User: An exposed loop methionine, surrounded by arginines and a lysine, marks this site on a B3-domain transcription factor family protein from Salix. How does a 94-residue minibinder engage it?

Target: MNYVSRFDELLDLNALHNWPIKKQLTPGDVKSGRLIIPVHDVENYIMPRLPVDKSEKLSRYRGRIFIDVYDVERETRYNMELVRKMNGRYSLEEWDQVTLTRNIQAGKGIGMSWVNGVLFFRILSD

Starting binder: SKKVKKKGDKIARKYRKKLSSKKYKNGPKVRKFLEKNPKLFAKVAYNVAKVLIYSEEEDLDPNELFVEALLDVLFDDDLDVDLDADDFAFFLDD

In silico complex, binder last:
């Protein structure tokens, strides 16, 4: 019926209980306006599922692509940049769109899933 | 790669020499930080060398790349230091 329903249609509810990308949020992830996504998770769960032109861009150091990010708890869509840093790490930039509106503490888990071009996330219980 | 390491070593010497200069007002603070983290300097220079050798980008500025690579480590590793981007701005000058 609306755009939120279309995102729900893209979600496999069983997959959202078993978030394939998980990490413990660091102080930097809650304060700095960027989220570091583990290298192995990007390379295993995101890079292989990108269109070729986007995967080529992101594979280069300082490479960046715009992606849709969806907060399943707030039902809110964002547009952010996924960036390959010179140190080989991947950062999700403009992450402060989330941290400025949510009281997220370092040490909390975050679960993420890349589905059909969208990075879905939720904050996991301790 | 031997090519990247050779260029990285040259870059590290260049910026270490700049850091030894007495011209920079905040030099002692930055110098102290980098002396406490000796392998960091070499790693940053190596990362810059990789970009200079393999990047398809035009008009790359090694000074800007060095500062960017250094800030990446500072903020990504959550180092507990009282430094920000302005403390490293002196590297931007030739």
């Amino acid at each position: 019926m609306n755009y939120v329903s279309r995102f729900d249609e893209l979600l496999d509810l069983n997959a959202l209980h078993n978030w394939p990308i998980k990490k413990q949020l660091t102080p930097g992830d809650v304060k700095s306006g960027r989220l570091i996504i583990p290298v192995h998770d990007v390379e295993n769960y995101i890079m292989p599922r990108l269109p070729v032109d986007k995967s080529e861009k992101l594979s280069r150091y300082r490479g960046r692509i715009f992606i849709d990010v969806y907060d399943v708890e707030r039902e809110t869509r964002y547009n952010m940049e996924l960036v390959r840093k010179m140190n080989g790490r991947y950062s999700l930039e403009e992450w402060d769109q989330v941290t400025l509106t949510r009281n997220i503490q370092a040490g909390k888990g975050i679960g993420m899933s890349w589905v059909n071009g969208v990075l879905f996330f939720r904050i996991l219980s301790d | 790669s031997k090519k990247v390491k050779k260029k990285g070593d040259k870059i590290a010497r260049k910026y270490r020499k700049k850091l030894s200069s007495k011209k920079y007002k905040n030099g002692p603070k930055v110098r102290k930080f980098l002396e406490k983290n000796p392998k960091l300097f070499a790693k940053v220079a190596y990362n810059v060398a990789k970009v200079l050798i393999y990047s398809e980008e035009e008009d790359l500025d090694p000074n800007e790349l060095f500062v960017e690579a250094l800030l990446d480590v500072l903020f990504d590793d959550d180092l507990d230091v009282d430094l920000d981007a302005d403390d490293f701005a002196f590297f931007l000058d030739d």

Model: Binder helices 3 and 4 close around the target's Met86, while acidic side chains meet its Arg34, Arg62, Lys85 and Arg89. Every complex here is modeled, so structures and outcomes alike are predictions rather than measurements. Substitutions are always in the binder, and each variant is compared with the parent sequence, the best design so far.

User: Binder Val51 touches target Arg62 and Met86, and binder Asp76 reaches Arg34, Ile36, Lys85, Asn87 and Arg89. Is V51Y+D76E predicted to be the better binder?

Model: No, predicted far worse, with no reliable placement on the target. Glutamate's extra length may disrupt the aspartate's network, though either substitution could be responsible.

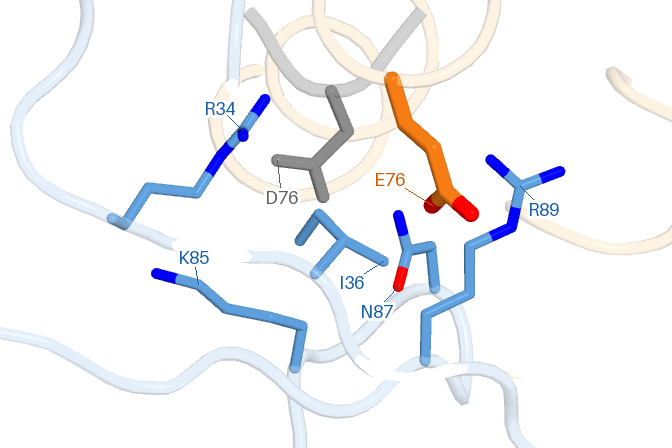
D76E beside target Arg34, Lys85 and Arg89, with the old side chain gray, the new one orange and target residues blue. In every panel, a dashed line is a polar contact in that particular model; only those that persist from model to model count as bonds in the text.

User: Binder Asp72 pairs with target Lys85, and Phe75 makes a backbone hydrogen bond to target Arg34. In which direction does D72Y+F75D push predicted binding?

Model: Steeply downward, leaving the binding mode uncertain. An acid added at 75 apparently cannot make up for one removed at 72.

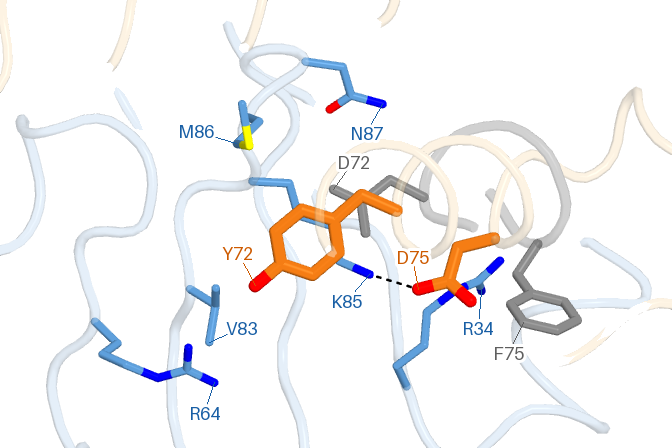
D72Y+F75D near target Arg34 and Lys85.

User: Binder Tyr15 has no lasting target contact, and Lys50 rests against target Tyr61. In what direction, if any, would Y15M+K50R move binding?

Model: Upward, in the prediction, so this becomes the parent sequence. Arg50 keeps the Tyr61 contact and hydrogen-bonds to the target backbone at Met86. Its far-reaching guanidinium group is the likely contributor, since Met15 stays out of the interface.

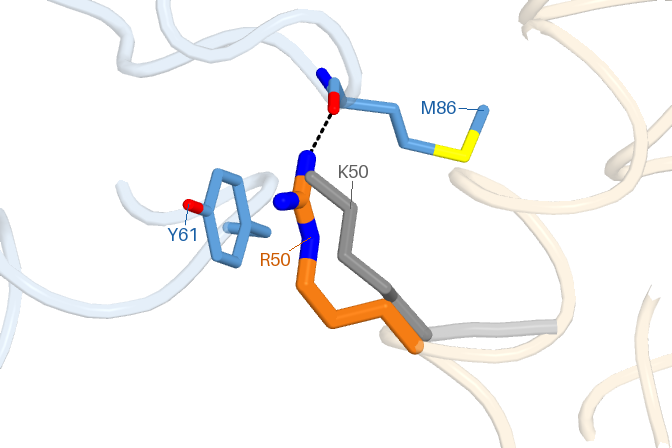
K50R with target Tyr61 and Met86.

User: Binder Val51 now touches just target Met86, and Asp78 hydrogen-bonds to the backbone of target Gly28. Is V51Y+D78S predicted to bind better?

Model: Yes, predicted better, and both substitutions carry forward. Tyr51 spans target Tyr61, Arg62 and Met86 and hydrogen-bonds to Arg62, while Ser78 meets target Pro27. Binder Asp72 gains a salt bridge to Arg34, although some polar contacts elsewhere lapse. The ring probably fills space valine leaves empty, which points to D76E as the earlier liability.

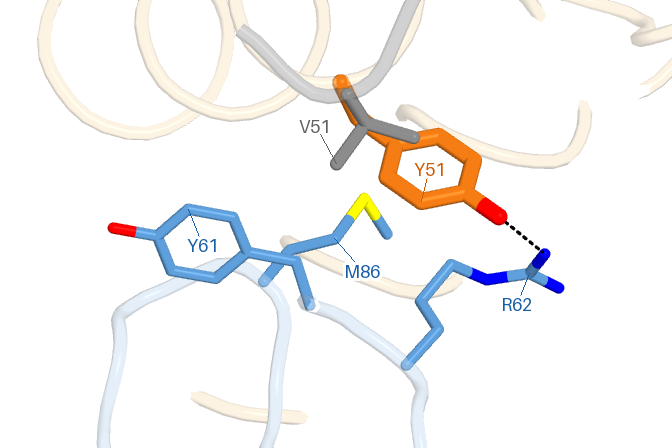
V51Y with target Tyr61, Arg62 and Met86.

User: Binder Glu57 pairs with target Arg62, and Val73 grazes target Asn87. Which way does E57V+V73R push predicted binding?

Model: Far downward, and no dependable complex emerges. Removing an acid and adding a base plausibly both work against so positive a surface.

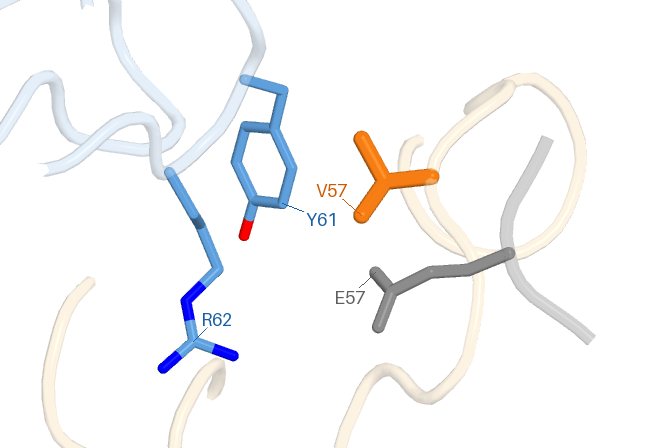
E57V near target Tyr61 and Arg62.

User: Binder Asn47 lies against target Met86, and Val73 still only grazes Asn87. In what direction, if any, would N47L+V73E move binding?

Model: Upward, by prediction, making this the new parent sequence. Leu47 leans on target Asn87, Glu73 hydrogen-bonds to it, and binder Asp76 gains a salt bridge to Arg89. Nonpolar packing and extra negative charge may both help.

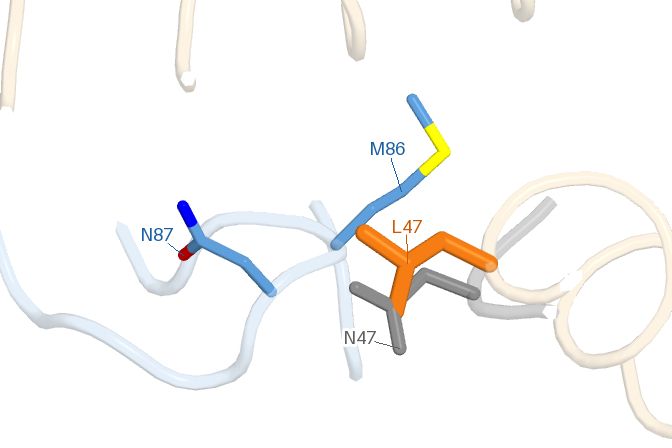
N47L with target Met86 and Asn87.

User: Binder Leu47 touches target Asn87, and Arg50 hydrogen-bonds to Tyr61 and the Met86 backbone. Is L47F+R50M predicted to be the better binder?

Model: No, predicted worse. Phe47 reaches both Met86 and Asn87, but Met50 only leans on Tyr61. The lost hydrogen bonds may outweigh the added packing.

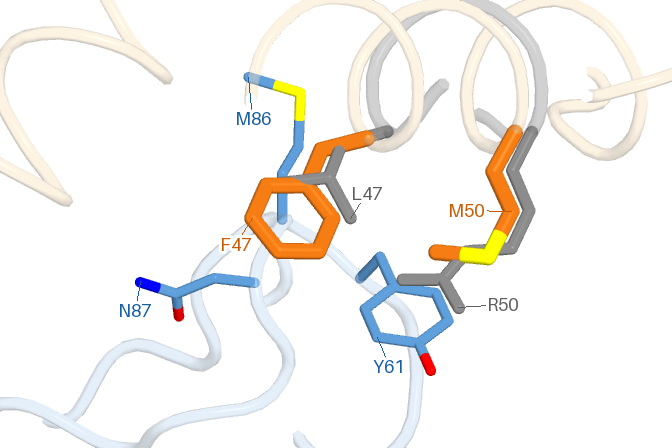
L47F+R50M with target Tyr61, Met86 and Asn87.

User: Binder Tyr51 covers target Tyr61, Arg62 and Met86, while Leu79 has no regular contact. Where does Y51V+L79V push predicted binding?

Model: Sharply downward. Val51 hardly reaches Met86, Val79 stays clear of the target, and the binder shifts, losing its Glu57 salt bridge to Arg62. This suggests the tyrosine helps seat the whole interface.

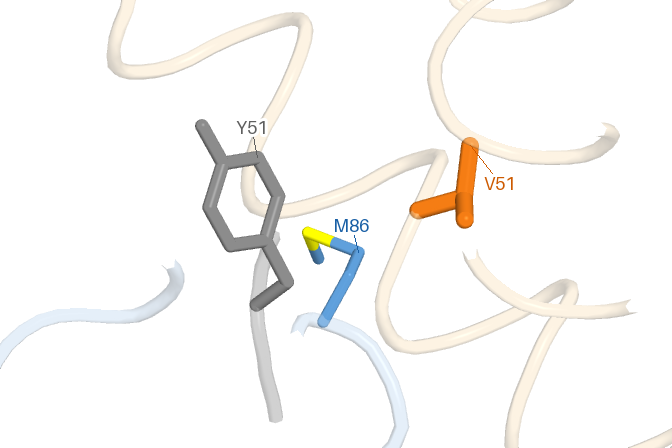
Y51V near target Met86, with the old binder overlaid on the new pose.

User: Binder Glu73 hydrogen-bonds to target Asn87, and Asp77 pairs with target Arg89. In what direction, if any, would E73I+D77F move binding?

Model: Downward, in the model. Both new side chains merely brush those partners, and binder Asp76 loses its salt bridge to Arg34. This polar edge seems to favor acids over hydrophobic groups.

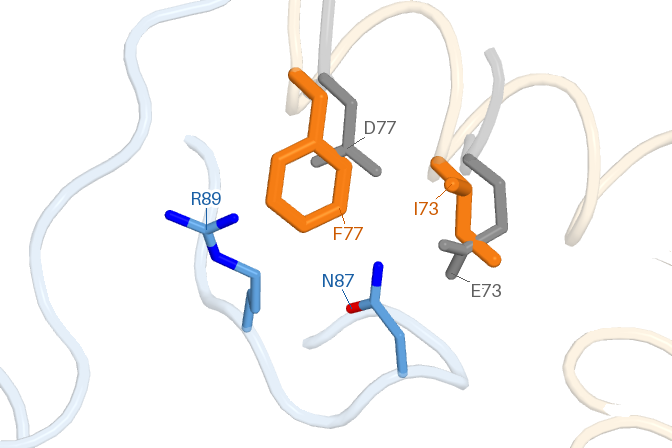
E73I+D77F with target Asn87 and Arg89.

User: Binder Leu60 skims target Arg62, and Leu65 nestles against Arg62 and Met86. Is L60D+L65E predicted to bind better?

Model: No, predicted much worse, without a trustworthy pose. Even on a basic target, a charge probably costs too much where it would be buried against methionine.

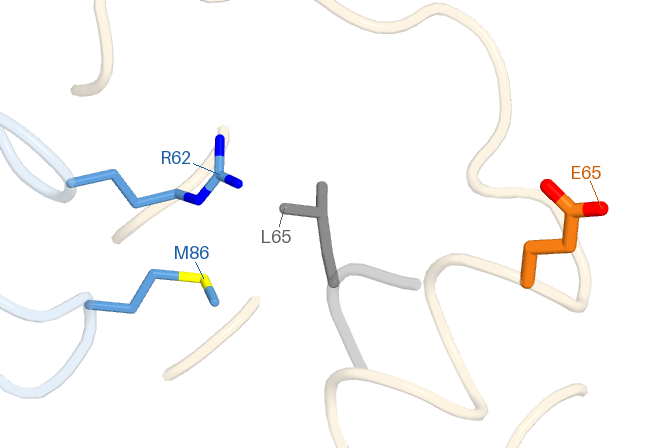
L65E near target Arg62 and Met86, overlaid on the earlier design's pose.

User: Binder Arg50 bonds to target Tyr61 and the Met86 backbone, while Phe75 now skims Gly28 and Ser32. In which direction does R50W+F75L push predicted binding?

Model: Strongly downward. Leu75 settles against target Ser32 and Arg34, and Trp50 touches Tyr61 but makes neither of arginine's hydrogen bonds. Bulk seems a poor replacement for them.

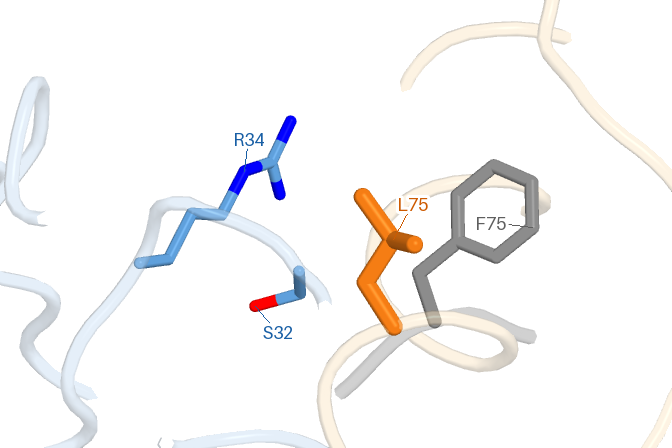
F75L with target Ser32 and Arg34.

User: With binder Arg50 making those same bonds and Glu73 bonded to target Asn87, which way, if any, would R50L+E73T move binding?

Model: Far downward, as modeled. Leu50 has no lasting target contact, and Thr73 scarcely reaches Asn87. Both are probably too short to reproduce the hydrogen bonds.

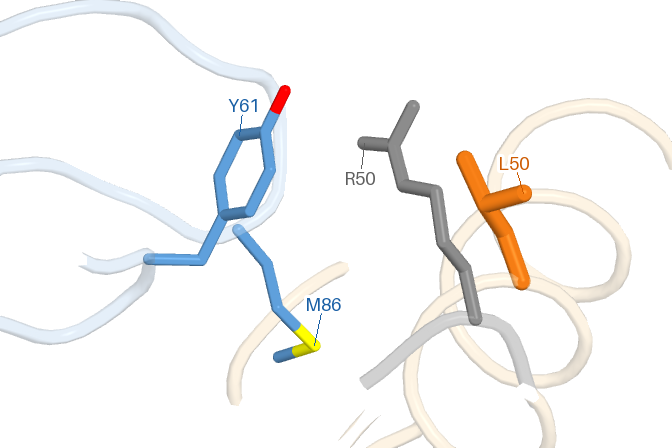
R50L near target Tyr61 and Met86.

User: Binder Leu65 sits against target Arg62 and Met86, and Asp77 pairs with Arg89. Is L65F+D77H predicted to be the better binder?

Model: No, predicted worse. Phe65 keeps leucine's partners, but His77 only brushes Arg89. The missing salt bridge is the visible cost, though the larger ring may contribute.

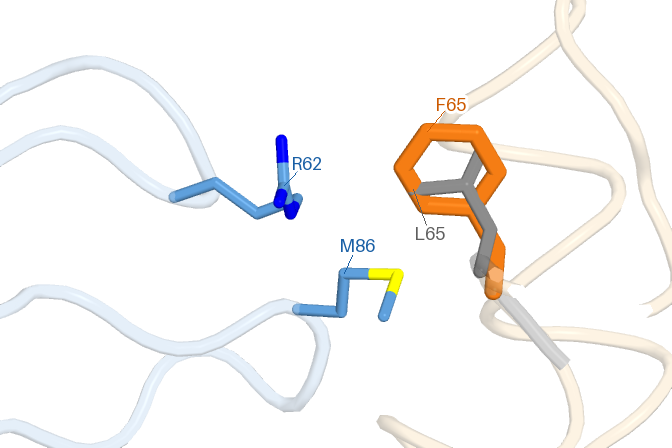
L65F with target Arg62 and Met86.

User: Like Leu65, binder Glu68 touches target Met86, and it also pairs with Arg62. In which direction does L65Y+E68D push predicted binding?

Model: Steeply downward, with no convincing arrangement of the complex. A bulkier ring beside a shorter acid may spoil the fit around both target residues.

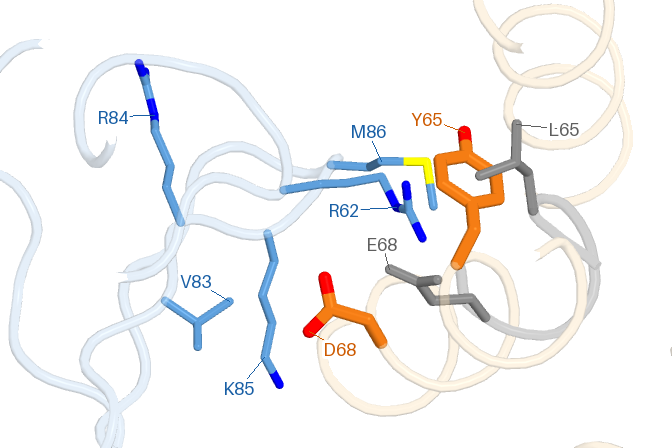
L65Y+E68D near target Arg62 and Met86, overlaid on the earlier design's pose.

User: Starting from those same Leu65 and Glu68 contacts, in what direction, if any, would L65F+E68N move binding?

Model: The prediction falls a long way. Phe65 shifts to target Tyr61 and Met86, Asn68 offers Arg62 a hydrogen bond instead of a salt bridge, and binder Arg50 loses its Tyr61 and Met86 contacts. Phe65 costs less when paired with D77H, hinting that the charge at 68 matters.

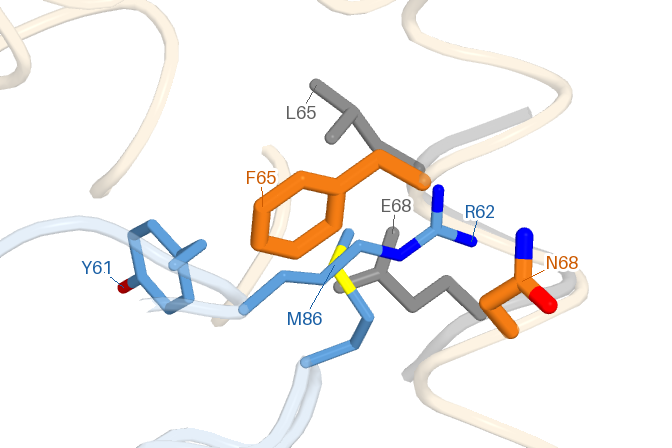
L65F+E68N with target Tyr61, Arg62 and Met86, with the old binder overlaid on the new pose.

User: Binder Ala69 lies against target Met86 alongside Leu65. Is L65W+A69I predicted to bind better?

Model: No, predicted far worse, and its placement is unresolved. Enlarging both side chains probably leaves too little room for the methionine.

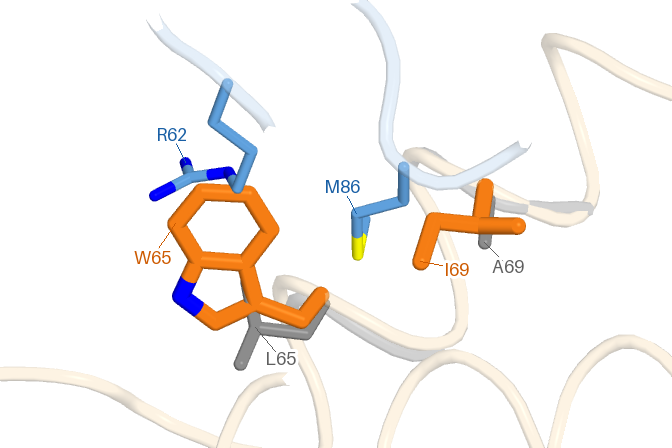
L65W+A69I near target Arg62 and Met86, overlaid on the earlier design's pose.

User: Binder Leu65 contacts target Arg62 and Met86, and Phe75 skims Gly28 and Ser32. Which way does L65Y+F75N push predicted binding?

Model: Sharply downward. Asn75 makes a backbone hydrogen bond to target Arg34, but Tyr65 touches only Met86, and binder Glu57 loses its salt bridge to Arg62. The tyrosine may unsettle the grip on that arginine.

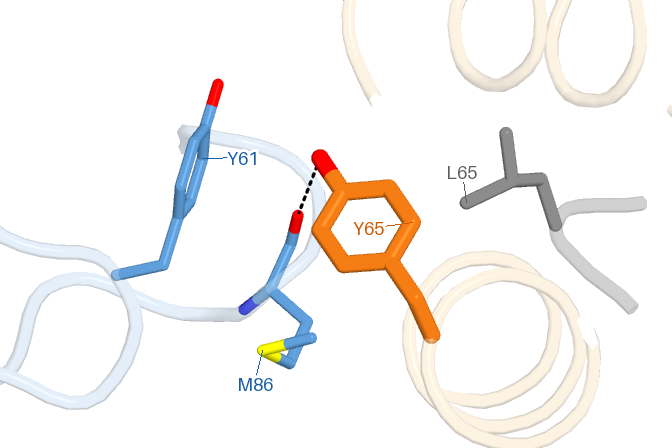
L65Y near target Tyr61 and Met86, with the old binder overlaid on the new pose.

User: Binder Leu47 rests on target Asn87, and Glu68 engages Arg62 and Met86. In what direction, if any, would L47F+E68D move binding?

Model: Downward, in the prediction. Phe47 again adds a Met86 contact. Asp68 keeps its salt bridge but no longer touches Met86, and Glu57 parts from Arg62, so glutamate's length may matter as well as its charge.

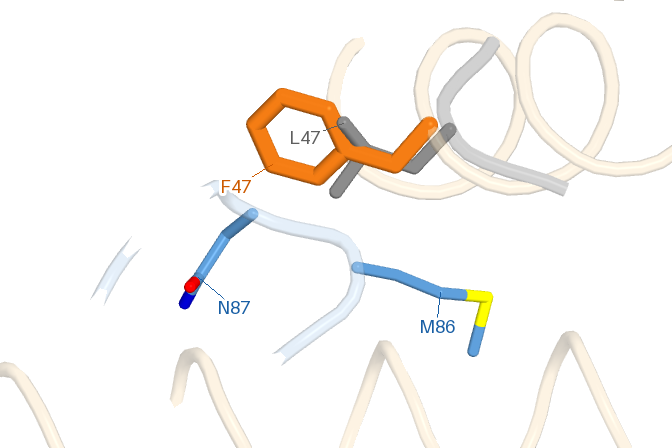
L47F with target Met86 and Asn87.

User: Binder Leu65 touches target Arg62 and Met86, and Asp72 bridges Arg34 and Lys85. Is L65M+D72E predicted to be the better binder?

Model: No, predicted much worse. Met65 retains only Arg62. Glu72 still touches Lys85 and hydrogen-bonds to the Met86 backbone, but forms neither salt bridge. Even conservative substitutions appear to upset the geometry here.

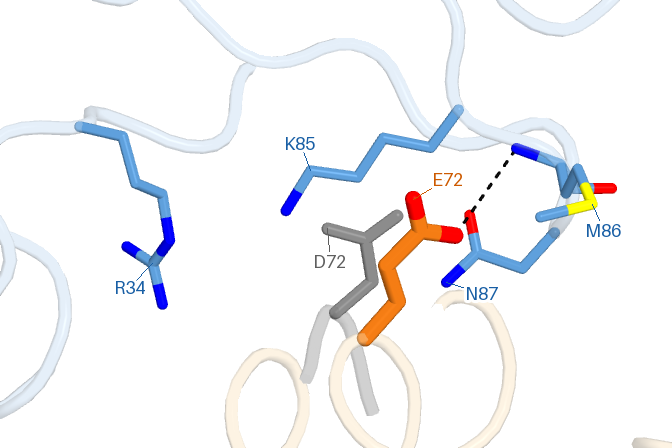
D72E with target Arg34, Lys85 and Met86.

User: Which design comes out best overall?

Model: The one combining Y15M+K50R, V51Y+D78S and N47L+V73E. It has a confidently modeled interface and is predicted to bind far better than the starting design.

Final binder: SKKVKKKGDKIARKMRKKLSSKKYKNGPKVRKFLEKNPKLFAKVAYLVARYLIYSEEEDLDPNELFVEALLDELFDDSLDVDLDADDFAFFLDD

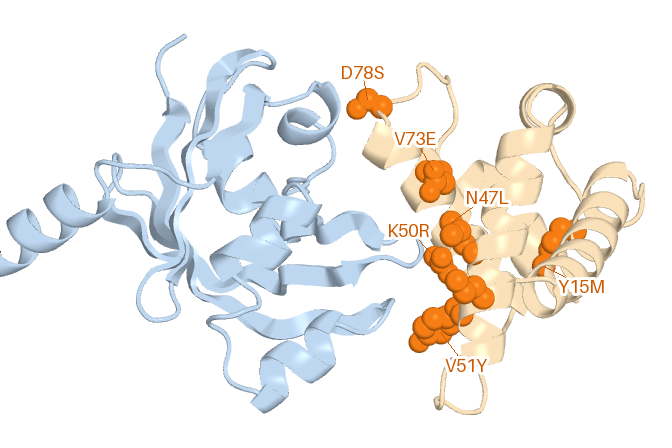
The final complex, with the target pale blue, the binder pale orange and side chains that differ from the start as orange spheres.

User: What does this target want from a binder?

Model: The predictions favor a snug pocket for target Met86, ringed by well-placed polar groups, though paired substitutions leave individual contributions uncertain. Binder Tyr51 supplies a broad ring with a hydrogen bond to target Arg62, Leu65 a medium nonpolar side chain, and Ala69 a small one. Arg50 adds long-reaching hydrogen bonds to target Tyr61 and the Met86 backbone, and Leu47 covers target Asn87.

Around that pocket, the models prefer binder glutamates at 57 and 68 for Arg62, glutamate at 73 for Asn87, and aspartates at 72, 76 and 77 for Arg34, Lys85 and Arg89. They disfavor variants that remove these acids or change their length, put a hydrophobic residue at 50, shrink Tyr51, or bring extra bulk or charge to position 65.